Side-chain replacements in a minibinder for a Bacillota NTP pyrophosphohydrolase

The starting design is an 89-residue minibinder that lays its second and third helices and its C-terminal tail against an NTP pyrophosphohydrolase from Bacillota. All structures and binding outcomes here are computed, and none has been measured.

Target sequence: MKSFGERNYDLNYWKRTGAYAVIQNDHRQFLCVEDIDGNLFLVGGGVEEKESPELALLRESIEETGHEIQIVEVIGKAERHWVSEKYPKDSQHNIGILYVCELLEKVAEPIEKETMRWVEFNYLEKHLFHEHHLYLIKQYLNIA

Starting design: GAQEKIAEYERMNAEADKYGAERNEEALEDLKVAVLQHFVTVMKALSAAEGGDPDEIADLKRMRAILYETLVKILLNLMAIRGPKPRRH

Co-folded model of the target and the binder:
């Protein structure tokens, strides 16, 4: 599994596994969500107790976009160690499992305050928050 | 059969209302997992039924719609009980 960053052993260890969707439209754009602070993420989030990664991803799509998605295949997993401004006492260990997905119909209003955006790859490459997600997208696209 | 499953999923929808009114977080969580599992099963059945019997497809689409409505109810009730979660990225 490809790994980014280093654990800070002076801080509390905090681990999260998340499931994320790579969705493209007919214009080679990628579906993302932007939080209130302007940070750009893939649709997805943390796997909760009693969930598989696939179930978590279906739930997160409804929460963030209000859309059904079709999970097509798994891309892979990668990990990141980092420390956020919001949680400066935690050395965070994020494991990301990425899936190729298709966006289906909207079936509810989204519950989360995030905004859906379709972005070109060059924008994604510069702005996607998690470098381990970008790595997996590049592997999927056969880009160095 | 399909009508029995539709009735089952309608009962789950009513359970979401009941557990929501009771503010029963544990029952809502257990129901959430069950609904998601049924949804995945229905989505697989829809894919397998493509181009086949239109009555089967219509029943499966109805099942999917009930399960999605139920999931939204559950998520909204859980958010009302717990409040917004801090997001960790």
């Amino acid at each position: 599994m490809k790994s980014f960053g280093e654990r800070n052993y002076d801080l509390n260890y905090w681990k999260r596994t998340g499931a994320y969707a790579v969705i493209q439209n007919d214009h080679r754009q990628f579906l993302c969500v932007e939080d209130i602070d302007g940070n750009l993420f893939l649709v997805g989030g943390g796997v909760e107790e009693k969930e598989s990664p696939e179930l978590a991803l279906l739930r997160e799509s409804i929460e963030e976009t209000g859309h059904e998605i079709q999970i097509v295949e798994v891309i892979g997993k990668a990990e990141r160690h980092w420390v956020s401004e919001k949680y400066p006492k935690d050395s965070q260990h994020n494991i990301g499992i990425l899936y190729v997905c298709e966006l289906l119909e909207k079936v509810a209003e989204p519950i989360e305050k995030e905004t859906m955006r379709w972005v070109e790859f060059n924008y994604l490459e510069k702005h996607l928050f998690h470098e381990h997600h970008l790595y997996l997208i590049k592997q999927y696209l056969n880009i160095a | 059969g399909a009508q029995e499953k539709i009735a089952e999923y309608e009962r789950m929808n009513a359970e979401a209302d009941k557990y929501g009114a009771e503010r029963n977080e544990e029952a809502l969580e257990d129901l959430k997992v069950a609904v998601l599992q049924h949804f995945v099963t229905v989505m697989k059945a829809l894919s397998a039924a493509e181009g086949g019997d239109p009555d089967e497809i219509a029943d499966l689409k109805r099942m999917r719609a009930i399960l999605y409505e139920t999931l939204v109810k559950i998520l909204l009730n859980l958010m009302a009980i717990r409040g917004p979660k801090p997001r960790r990225h």

From the binder's second helix, Lys32 pairs with target Glu48, Leu36 rests on target Arg59, and Phe39 meets target Leu58 and Glu68. From the third, Arg64 pairs with target Glu68, Tyr68 and Leu71 cover target Ile62, and Leu75, Leu76 and Met79 gather around target Ile111. Each trial makes one replacement in the current lead, the best design so far.

The first trial puts isoleucine in place of Leu75, and the model expects binding to hold. Leucine lies against target Glu63 and Ile111. Its isomer cannot be placed reliably, though similar size and hydrophobicity may explain the tie. Leu75 stays.

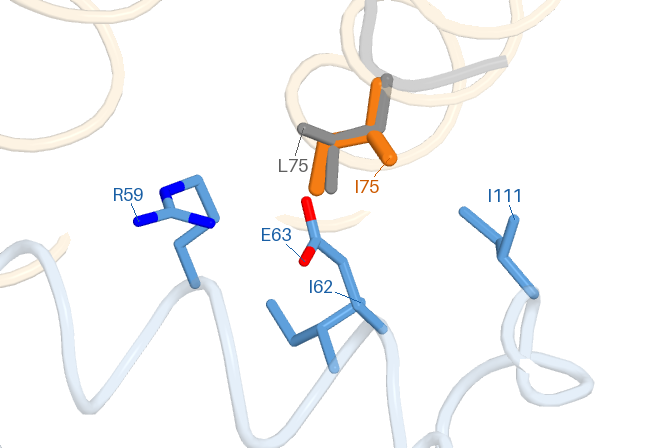
Isoleucine (orange) in place of Leu75 (gray), overlaid on the earlier pose, with target Arg59, Ile62, Glu63 and Ile111 (blue). Each close-up shows one of several predicted models, with close polar atoms joined by dashes; the text follows the consensus of the predictions, so the two can differ.

With arginine in place of Met79, predicted binding is stronger. Methionine leans on target Ile111, whereas arginine only grazes Ile111 and Glu112. Elsewhere, binder Lys32 gains a salt bridge to target Glu51, and binder Lys85 to target Glu60 and Glu63. The benefit may come from a better overall fit to this acidic surface. Arg79 is carried forward.

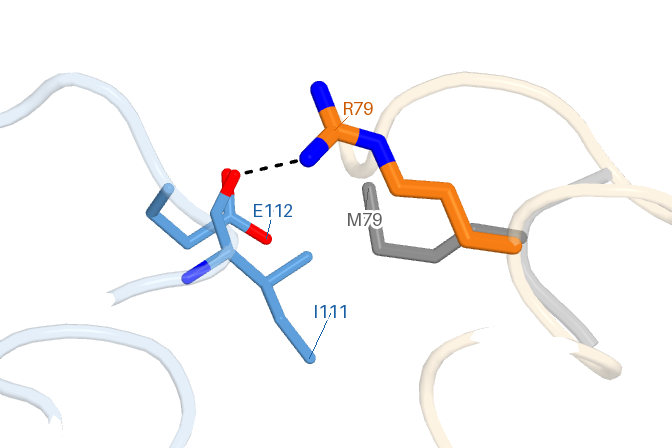
Arginine in place of Met79, with target Ile111 and Glu112.

The variant with histidine in place of Arg88, set against the current lead, is modelled as an equivalent binder. Arginine at this tail position now only brushes target Arg16, and histidine only brushes target Gly44, so little seems to be at stake. Arg88 stays.

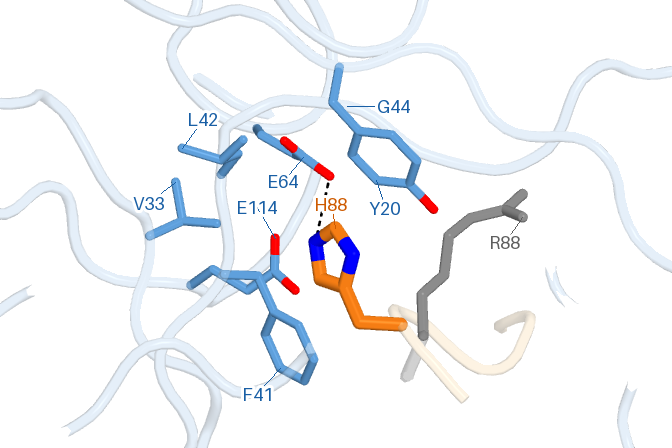
Histidine in place of Arg88, with target Tyr20, Phe41, Gly44 and Glu64.

As long as it carries histidine in place of Lys32, the binder is predicted to fall far short of the current lead. Lysine bridges target Glu48 and Glu51 while lying along target Arg59, despite their like charges. The variant's pose is uncertain, but a shorter, mostly neutral histidine probably cannot keep those bridges.

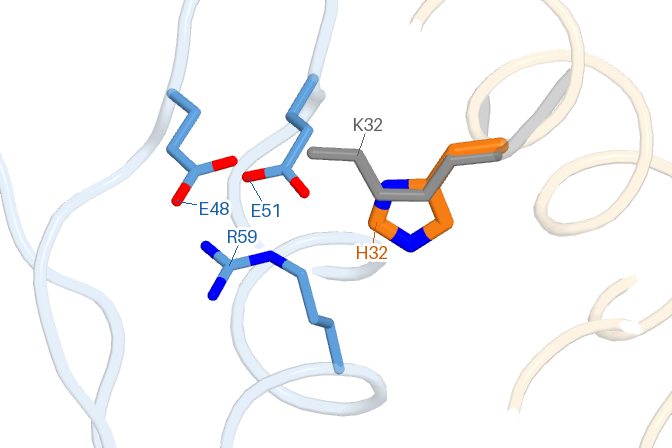
Histidine in place of Lys32, overlaid on the earlier pose, with target Glu48, Glu51 and Arg59.

Given lysine in place of Leu36, the model expects greatly diminished binding. Leucine sits against target Leu55 and Arg59. No dependable pose emerges for lysine, which would presumably bring a positive charge into a nonpolar contact beside that arginine.

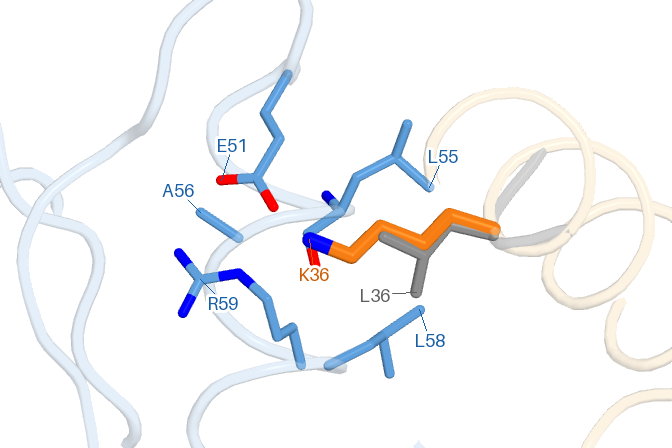
Lysine in place of Leu36, overlaid on the earlier pose, with target Leu55, Leu58 and Arg59.

With phenylalanine in place of Leu71, computed affinity declines relative to the current lead. Leucine makes an aliphatic contact with target Ile62. The rigid ring may be too bulky here, although its position is unresolved.

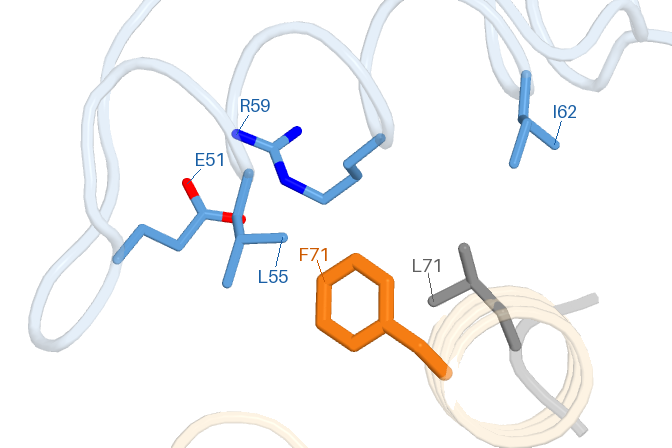
Phenylalanine in place of Leu71, with target Leu55, Arg59 and Ile62.

For tyrosine in place of Leu75, the model expects binding to fall sharply. Leucine now fits among target Arg59, Glu63 and Ile111, while tyrosine has no trustworthy placement. Since isoleucine is tolerated, the site seems to suit a compact aliphatic group better than a large ring with a polar tip.

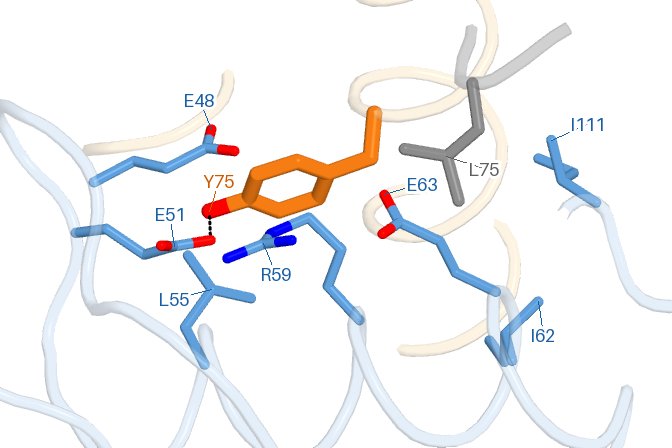
Tyrosine in place of Leu75, with target Arg59, Ile62, Glu63 and Ile111.

Predicted binding with tyrosine in place of Arg88 is about the same. Where arginine skims target Arg16, tyrosine makes a backbone hydrogen bond to it and lies against target Arg16, Tyr87 and Gln92. Neighboring tail residues gain polar contacts too, so the contacts do not explain the tie. The current lead stands.

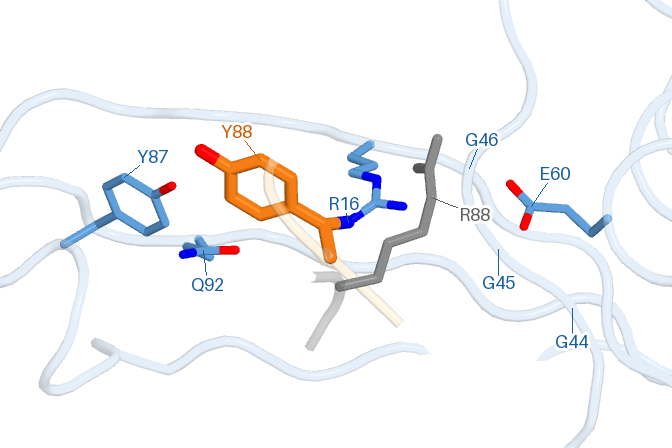
Tyrosine in place of Arg88, with target Arg16, Tyr87 and Gln92.

The variant with phenylalanine in place of Tyr68 is predicted to be about as good a binder as the current lead. Both rings cover target Ile62 and Val107, and phenylalanine also meets target Glu68. Contacts shift elsewhere, including loss of the bridge from binder Lys32 to target Glu51. The hydroxyl appears dispensable, but Tyr68 stays.

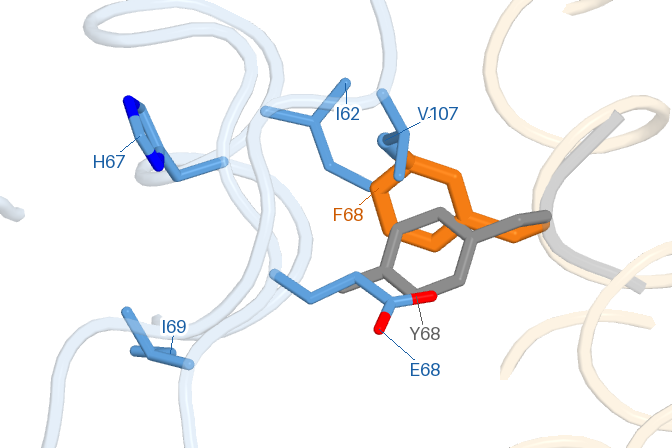
Phenylalanine in place of Tyr68, with target Ile62, Glu68 and Val107.

With leucine in place of Arg88, the binder is expected to track the current lead closely. Arginine's faint contact with target Arg16 gives way to a backbone hydrogen bond, and leucine rests on target Tyr87. Target Glu60 exchanges binder Lys85 for binder Arg87 as its partner. The tail apparently has several comparable arrangements, and Arg88 remains.

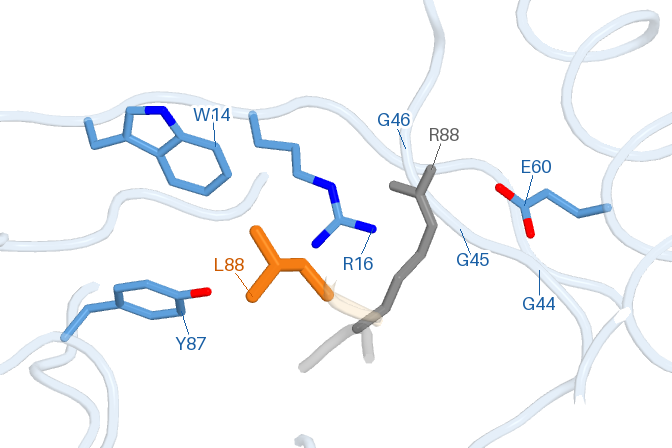
Leucine in place of Arg88, with target Trp14, Arg16, Glu60 and Tyr87.

Given arginine in place of Gln37, the model expects essentially unaltered binding. Either side chain scarcely reaches target Leu55, and the added charge finds no partner. Binder Lys85 loses its bridge to target Glu63 at no evident cost. Gln37 stays.

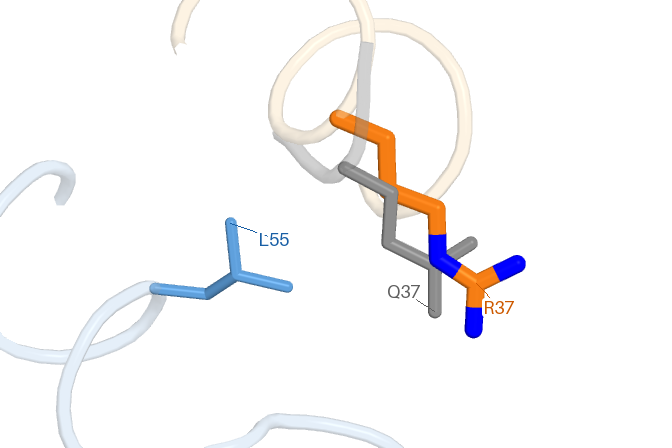
Arginine in place of Gln37, with target Leu55.

With glutamate in place of Lys85, computed affinity is on par with the current lead. Lysine bridges target Glu60 and Glu63 but lies near the like charge of target Arg59, whereas glutamate makes no lasting contact. Binder Arg87 takes over target Glu60 and binder His89 gains a backbone hydrogen bond to target Tyr20, which may offset the loss. Lys85 is retained.

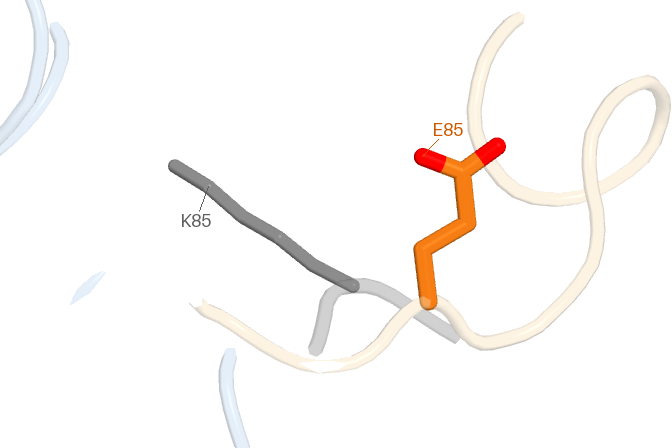
Glutamate in place of Lys85, with the earlier binder overlaid on the new pose and no target residue near enough to draw.

For asparagine in place of Lys32, the model expects binding to fall. Its pose is uncertain, but a short, neutral amide cannot reproduce lysine's salt bridges to target Glu48 and Glu51. Together with the histidine result, this suggests a need for reach and positive charge.

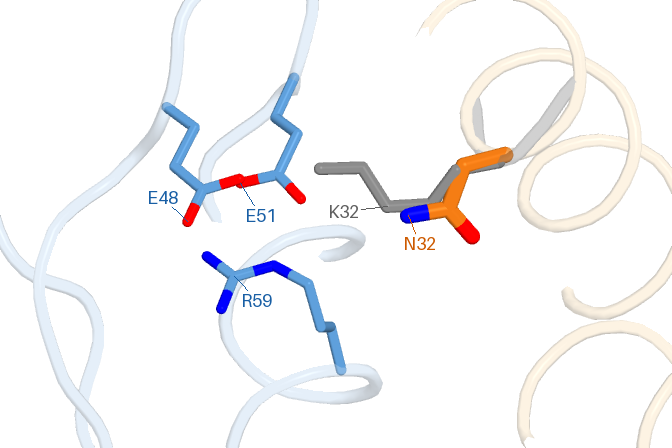
Asparagine in place of Lys32, overlaid on the earlier pose, with target Glu48, Glu51 and Arg59.

Modelled binding is stronger with phenylalanine in place of Arg87. In the current lead, this arginine has no stable partner. The ring settles against target Trp14, Arg16, Tyr87 and Gln92, with a backbone hydrogen bond to Arg16, while binder Arg88 gains a bridge to target Glu64. Aromatic packing plausibly anchors the tail, and Phe87 is carried forward.

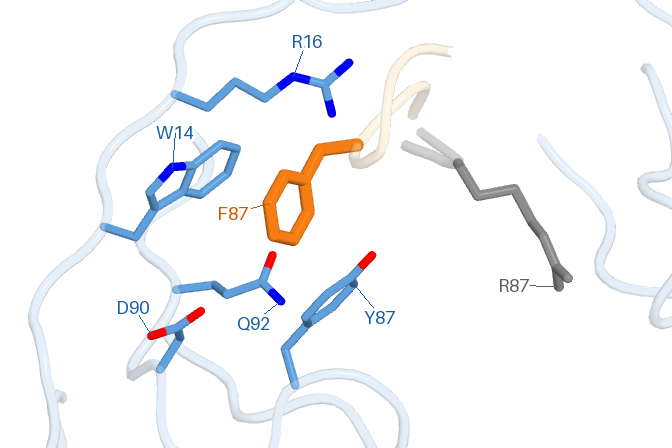
Phenylalanine in place of Arg87, with the earlier binder overlaid on the new pose, beside target Trp14, Arg16, Tyr87 and Gln92.

The variant with tyrosine in place of Arg64, set against the current lead, is predicted to be a far weaker binder. Arginine forms salt bridges with target Glu68 and Glu105. Tyrosine touches and hydrogen-bonds to Glu68 alone, probably a poor substitute for a positive charge between carboxylates.

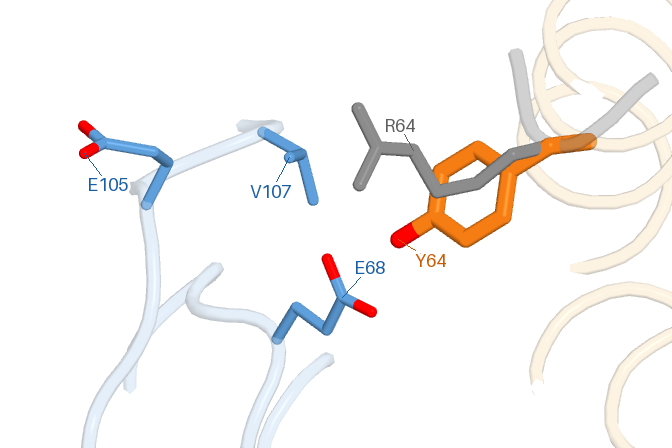
Tyrosine in place of Arg64, with target Glu68, Glu105 and Val107.

Carrying glutamine in place of Glu29, the binder is expected to stay level with the current lead. Glutamate sits near the like charge of target Glu48, while glutamine hydrogen-bonds to the backbone of target Glu49. The exchange looks favorable, so the contacts leave the tie unexplained. Glu29 stays.

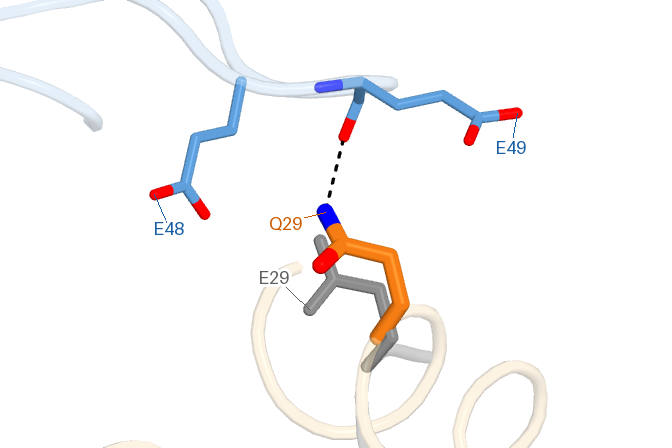
Glutamine in place of Glu29, with target Glu48 and Glu49.

Given methionine in place of Leu36, the model expects diminished binding. Both residues lie against target Leu55 and Arg59, but binder Lys32 loses its packing and salt bridge with target Glu51. That bridge also disappears in trials that tie, so it is an incomplete explanation. Branched leucine may fit better than the longer, more flexible methionine or lysine.

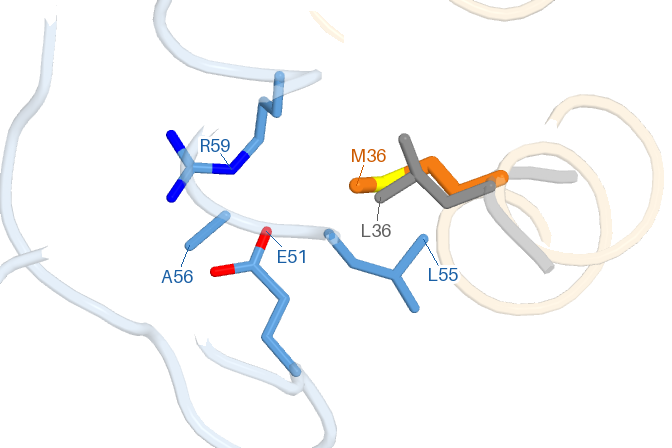
Methionine in place of Leu36, with target Glu51, Leu55 and Arg59.

With alanine in place of Phe39, computed affinity improves greatly over the current lead. Phenylalanine presses on target Glu68, whereas alanine hardly reaches target Leu58 and Glu68. Along the same helix, binder Leu36, Gln37 and Met43 gain contacts with target Leu58, Leu55 and Leu104, respectively, though some packing is lost elsewhere. Removing the ring may let the helix seat more closely. Ala39 is kept.

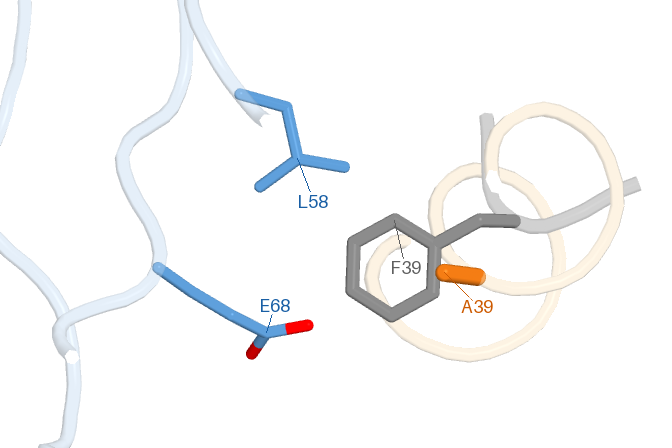
Alanine in place of Phe39, with target Leu58 and Glu68.

The best design of the series combines Ala39, Arg79 and Phe87, and is predicted to bind far better than the start.

Final design: GAQEKIAEYERMNAEADKYGAERNEEALEDLKVAVLQHAVTVMKALSAAEGGDPDEIADLKRMRAILYETLVKILLNLRAIRGPKPFRH

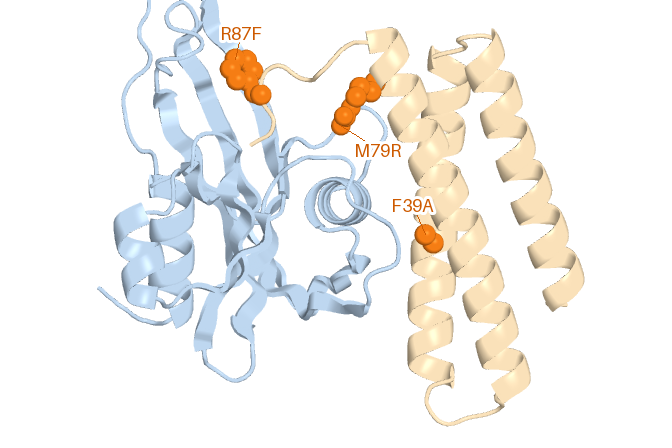
The final complex, with the target pale blue, the binder pale orange, and the replaced side chains Ala39, Arg79 and Phe87 as orange spheres.

Against this target, the predictions favor a compact hydrophobic center flanked by long, positive side chains. Leucines at binder positions 36, 71 and 75 cover the surface around target Leu55, Arg59, Ile62 and Ile111, with isoleucine tolerated at 75 and either tyrosine or phenylalanine at 68. Binder Lys32, Arg64 and Arg79 face target glutamates. A small side chain is favored at binder position 39, and phenylalanine at 87, beside target Trp14 and Tyr87.

The predictions argue against aromatic rings at binder positions 39, 71 and 75, lysine or methionine at 36, and neutral residues at 32 or 64. Positions 29, 37, 85 and 88 tolerate the replacements tried, and extra contacts there do not by themselves bring stronger predicted binding.